Student: The target is the malonate decarboxylase acyl carrier protein from Lentisphaerota, or possibly one domain of it: MEHLEYEFREAGGETKARQSYVLTGVVASGNLEVLMQPKNLEGGCRFVIDTAAKGFAASWQAVLMDFMARFRPANLLVEINDHAASPAVVSLRLDQAYELLTGK

The starting binder is a nanobody, numbered sequentially along its chain: EVQLVESGGGLVQPGGSLRLSCTTSTSLSAHTIMGWYRQAPGKQRELVASINNQGYIMYADSMKGRFTISRDNARNTVFLEMNNLTTEDTAVYYCNALDRLTPDDFEQYWGQGTQVTVSS

This is the structural model for those sequences.
Amino acid sequence: MEHLEYEFREAGGETKARQSYVLTGVVASGNLEVLMQPKNLEGGCRFVIDTAAKGFAASWQAVLMDFMARFRPANLLVEINDHAASPAVVSLRLDQAYELLTGK
Amino acid sequence: EVQLVESGGGLVQPGGSLRLSCTTSTSLSAHTIMGWYRQAPGKQRELVASINNQGYIMYADSMKGRFTISRDNARNTVFLEMNNLTTEDTAVYYCNALDRLTPDDFEQYWGQGTQVTVSS
């Protein structure tokens, strides 16, 4: 098990949350659970990841930076419990959570 | 062939500062992400900071605002400004280029590393 925390300081975006939080996904092999909620982070975003797989920091940064580029969120706390999901599944769950949070 | 060359490492006292540079043989914007990693003796290589081709910056939380990544696209150079250094920052620092080929496929390129030693 590995614990990772990443911080985006100057996202420059905007998040209009329609709910106080969203919980998506399942705790199962090849999948992940995402808890996403607004938080005053001075415009930034924070990701807290607990993952069953070690040594995948490069994949995590790529997936998270792609998510940031697609939605340009701000003031967002995202907590992830990962059970060896592929990068594509991680992206899917992040997108689902953000779309639910914002009502899109 | 992608070549990454780090420079700027050395010996520094605790509380000191260093600026690392990484020059690439390729355009910086051709890579999905440019980043700095470090590896201390007996430890796994860990992300320090990264910047993507659109300018988004990500830091590992352990850096606590002491490090700043930046780039100069005209000179194909990525920088790491390191401030308030402690002995825990002693490591070999590696420049990394990451290309996302498909949603699930990535290619990485590594420099040879530059030693940073923080010692009183």

How does it sit?

Tutor: Structures and binding outcomes here are all computational estimates, and none has been measured. The binder's Y59 and D61 pair backbone to backbone with the target's strand residues E7 and E5. Along a target helix, the binder's Y37 and S50 hydrogen-bond to Q61, I33 and N52 touch M65, and Y56 lies against M68 and A69. From CDR3, L98 meets the target's A58, R100 forms a salt bridge with D66, and F106 rests on S59, A62 and P87.

Student: What happens to predicted binding if we go with S to D at position 50, in CDR2?

Tutor: It gets much weaker. Serine hydrogen-bonds to the target's Q61, whereas the aspartate mutant has no reliable pose. Burying a charge beside that helix is probably costly.

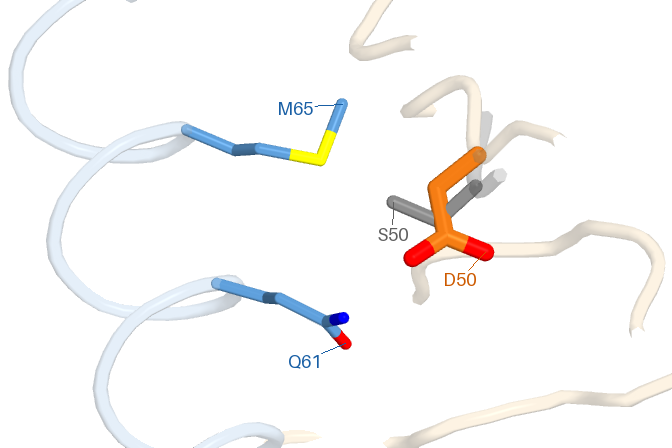
S to D at binder position 50 near the target's Q61 and M65, with the old side chain gray, the new one orange and target residues blue. Only one of the repeated predictions is pictured each time, with dashes for its possible hydrogen bonds; the text counts only contacts that most of the models share.

Student: True or false: M to W at position 58, in CDR2, weakens predicted binding.

Tutor: True. Methionine fits between the target's Y6 and F8 on the strand and Q61 on the helix. Tryptophan gives no dependable pose, perhaps because a rigid double ring cannot follow that groove.

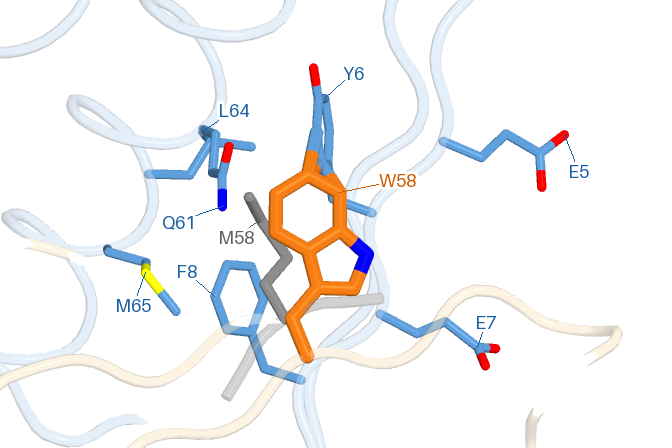
M to W at binder position 58, with the target's Y6, F8 and Q61.

Student: Is S to E at position 50 predicted to be neutral?

Tutor: No, it is very detrimental. Serine's bond to the target's Q61 gives way to an uncertain placement of the whole binder. Extra reach apparently does not make an acid acceptable here.

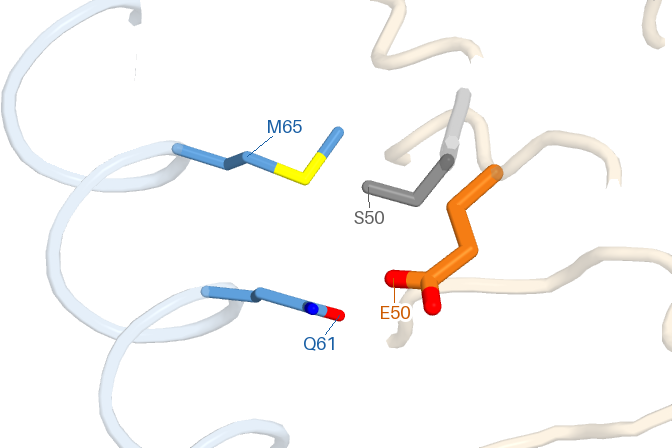
S to E at binder position 50, with the target's Q61 and M65.

Student: Should I to Y at position 33, in CDR1, count as a predicted downgrade from the baseline?

Tutor: No, it is essentially a lateral move. Isoleucine touches the target's Q61, A62 and M65, while tyrosine touches M65 and hydrogen-bonds to D66. The pose shifts, and the binder's S50 loses its bond to Q61, so gains and losses may cancel. The starting design remains the baseline.

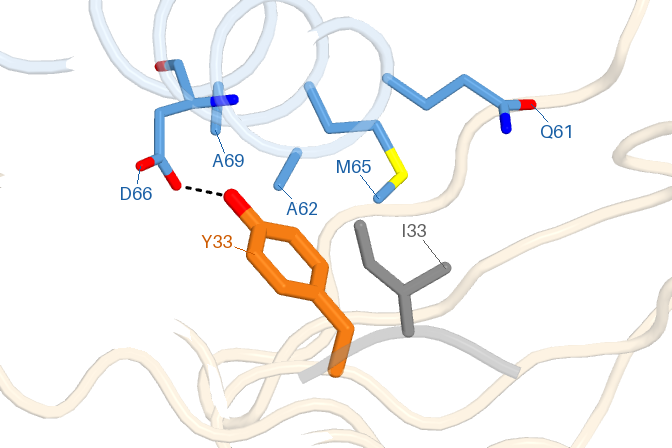
I to Y at binder position 33, with the target's Q61, A62, M65 and D66.

Student: What does the prediction say for S to W at position 50?

Tutor: Binding gets weaker. Tryptophan leans on the target's A58 and Q61 but lacks serine's hydrogen bond, and the binder's I33 and L47 lose touch with Q61. The ring may crowd its neighbors away.

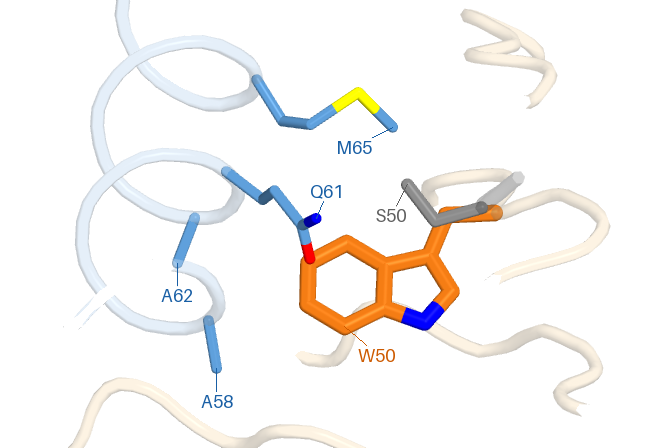
S to W at binder position 50, with the target's A58 and Q61.

Student: True or false: N to S at position 52, in CDR2, is expected to make a weaker binder.

Tutor: False, predicted binding strengthens. Both residues touch the target's M65, but the binder's I57 now makes a backbone hydrogen bond with R9, and its Q108 reaches A58. A smaller side chain may let CDR2 settle closer, extending the backbone pairing. This mutant becomes the baseline.

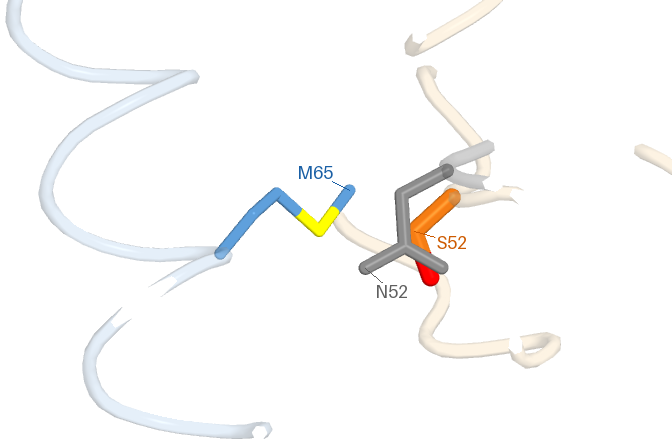
N to S at binder position 52, with the target's M65.

Student: Is F to W at position 106, in CDR3, neutral for modelled binding?

Tutor: No, it does great harm. Phenylalanine nestles among the target's S59, A62 and P87, and with tryptophan no convincing pose emerges. That spot seems too tight for a larger ring.

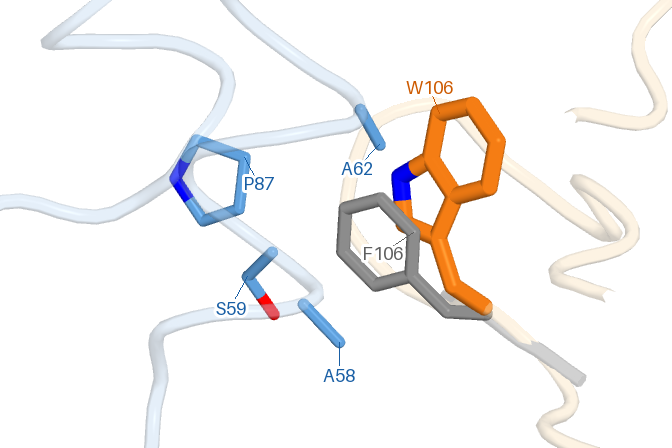
F to W at binder position 106, with the target's S59, A62 and P87.

Student: Would L to Y at position 98, in CDR3, be a predicted downgrade?

Tutor: Yes, a large one. Leucine sits against the target's A58, while the tyrosine mutant cannot be placed with confidence. A long ring with a polar tip probably fits poorly against this small, nonpolar residue.

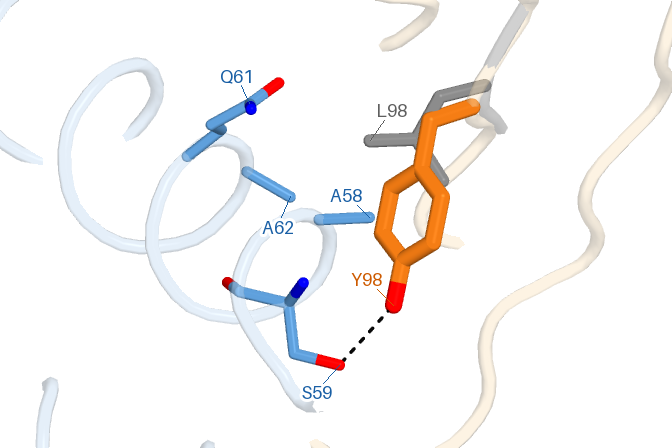
L to Y at binder position 98, with the target's A58, Q61 and A62.

Student: What happens to computed binding with Y to H at position 59, in CDR2?

Tutor: It is roughly unchanged. Histidine drops the baseline tyrosine's hydrogen bond to the target's R9, but still touches R9 and keeps the backbone bond to E7. The backbone may matter more than the side chain here. The baseline keeps tyrosine.

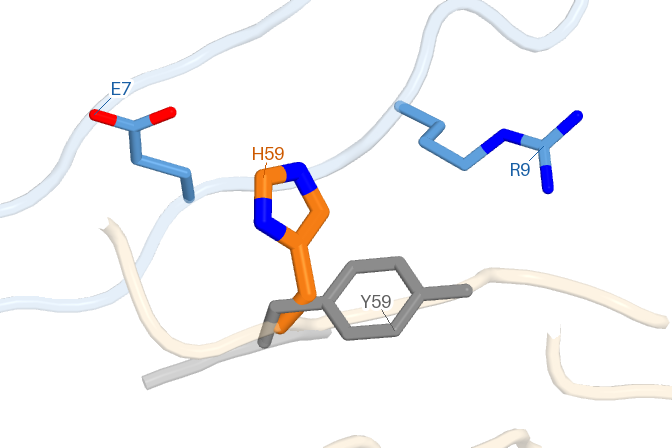
Y to H at binder position 59, with the target's E7 and R9.

Student: True or false: Y to S at position 56, in CDR2, lowers predicted affinity.

Tutor: True. Tyrosine covers the target's A11, M68 and A69, whereas serine only grazes the helix. The backbone bond from the binder's I57 to R9 also goes. Serine seems too small and polar to cover this patch.

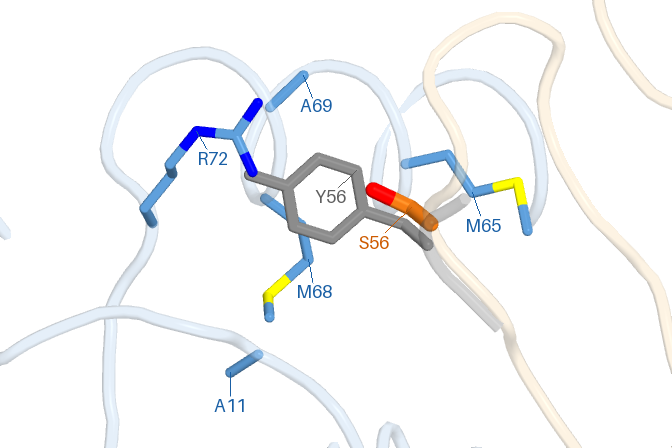
Y to S at binder position 56, with the target's A11, M65, M68 and A69.

Student: Is S to L at position 50 neutral in the predictions?

Tutor: No, it is severely detrimental. Leucine touches the target's Q61 and M65 but cannot replace serine's hydrogen bond. The binder's L47 loses Y6 and Q61, and its Y59 loses the backbone bond to E7, suggesting that the added bulk disturbs the strand pairing.

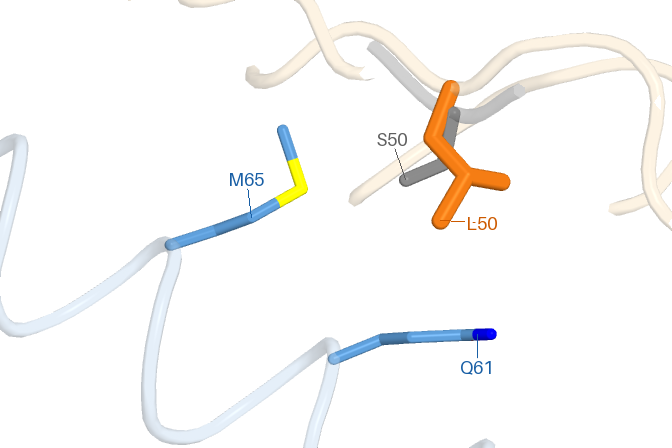
S to L at binder position 50, with the target's Q61 and M65.

Student: Is S to E at position 50 a predicted downgrade now that the baseline carries S52?

Tutor: Yes, again a large one. Serine's bond to the target's Q61 is replaced by no trustworthy pose at all. A smaller neighbor does not appear to make room for the acid.

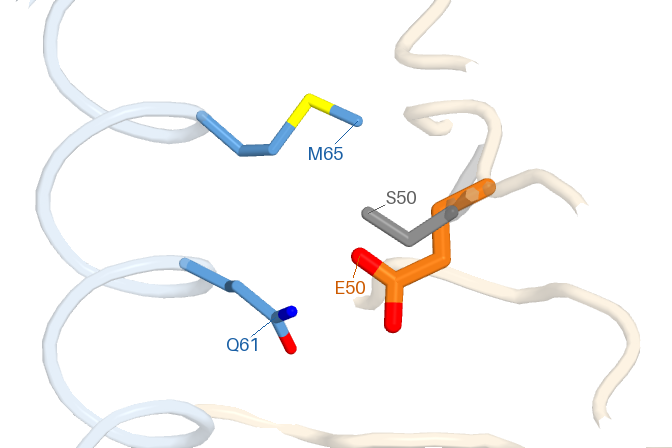
S to E at binder position 50 in the S52 background, with the target's Q61 and M65.

Student: What happens to predicted binding if we go with Y to L at position 56?

Tutor: It improves greatly. Leucine gives up tyrosine's contact with the target's A11, keeps M68 and A69, and adds M65 and R72. Elsewhere, the binder's Y37 gains a hydrogen bond to the backbone of A58, and its A60 meets Y6. A branched, nonpolar side chain probably fits this methionine-rich surface better than a flat ring, while supplying the cover serine lacks. This mutant is the new baseline.

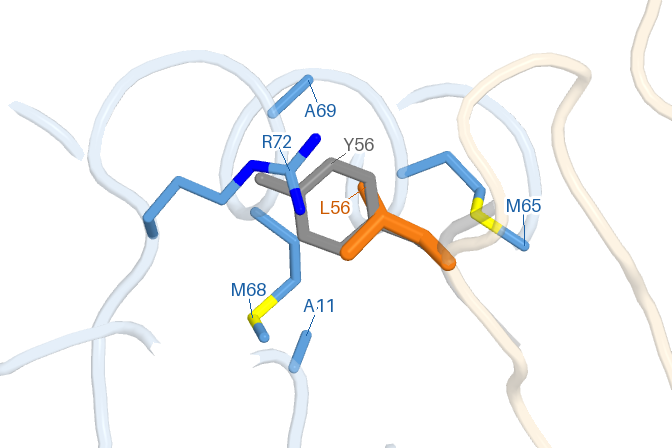
Y to L at binder position 56, with the target's M65, M68, A69 and R72.

Student: True or false: P to I at position 103, in CDR3, weakens modelled binding.

Tutor: True. Either residue touches the target's A88, but the binder loses hydrogen bonds from Y37 to A58 and from R100 to S91, along with L56's contact with M65. Proline's rigidity may hold the loop in a useful shape.

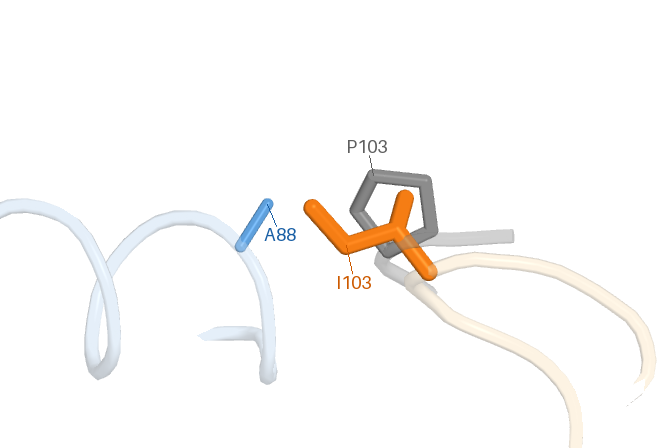
P to I at binder position 103, with the target's A88.

Student: Is L to K at position 98 expected to be neutral?

Tutor: No, predicted binding falls sharply. In this baseline, leucine touches the target's A58, Q61 and A62. Lysine loses A62, and the binder's Y37 loses its bond to A58. Its charge finds no partner, and as with tyrosine, a longer, polar-tipped side chain seems ill suited here.

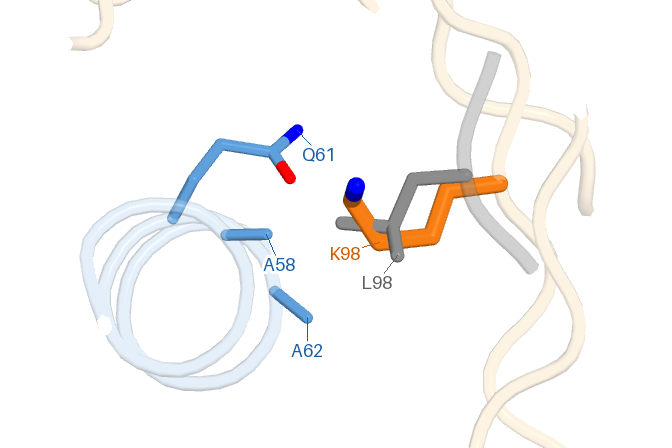
L to K at binder position 98, with the target's A58, Q61 and A62.

Student: Should N to S at position 96, in CDR3, be considered a predicted downgrade?

Tutor: Yes. Asparagine only brushes the target's Q61, and serine makes no lasting contact, which explains little. The binder also loses Y37's bond to A58 and A60's contact with Y6, so asparagine may support the binding face indirectly.

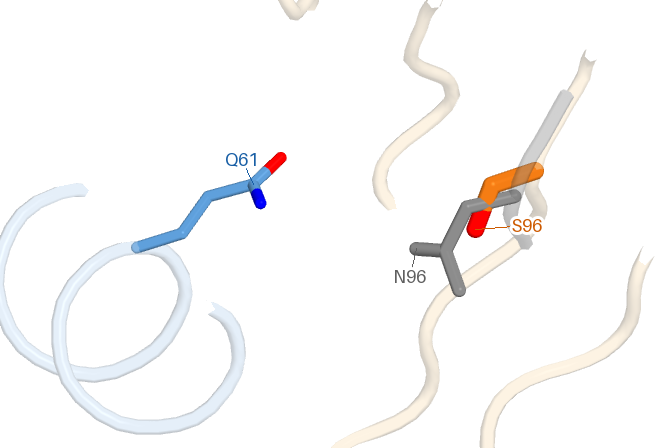
N to S at binder position 96, with the target's Q61.

Student: Which design comes out best overall?

Tutor: The one carrying N to S at position 52 and Y to L at position 56. It has a confidently modelled interface and is predicted to bind far better than the start: EVQLVESGGGLVQPGGSLRLSCTTSTSLSAHTIMGWYRQAPGKQRELVASISNQGLIMYADSMKGRFTISRDNARNTVFLEMNNLTTEDTAVYYCNALDRLTPDDFEQYWGQGTQVTVSS

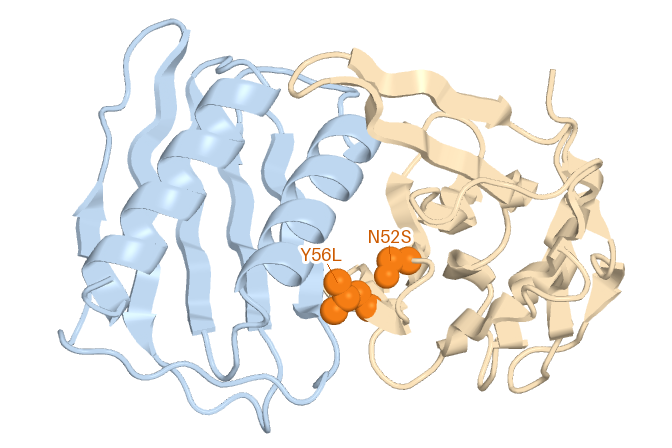
The final complex, with the target pale blue, the binder pale orange and the side chains changed at positions 52 and 56 as orange spheres.

Student: What does this target want from a binder?

Tutor: The predictions favor backbone pairing from the binder's I57, Y59 and D61 to the target's R9, E7 and E5, beside a close fit along the helix. On the binder, they favor serine at 50, joining Y37 in hydrogen bonding to the target's Q61, a small residue at 52, and leucine at 56 over the target's M65, M68 and A69. They also favor keeping the binder's flexible M58, nonpolar L98 and F106, and the possibly structural N96 and P103. Its R100 retains the salt bridge to the target's D66, though no mutation tests that.

Binder positions 33 and 59 each tolerate the alternative tried, without gain. The predictions argue against acids or bulky side chains at 50, tryptophan at 58 or 106, tyrosine or lysine at 98, and shrinking 56 to serine.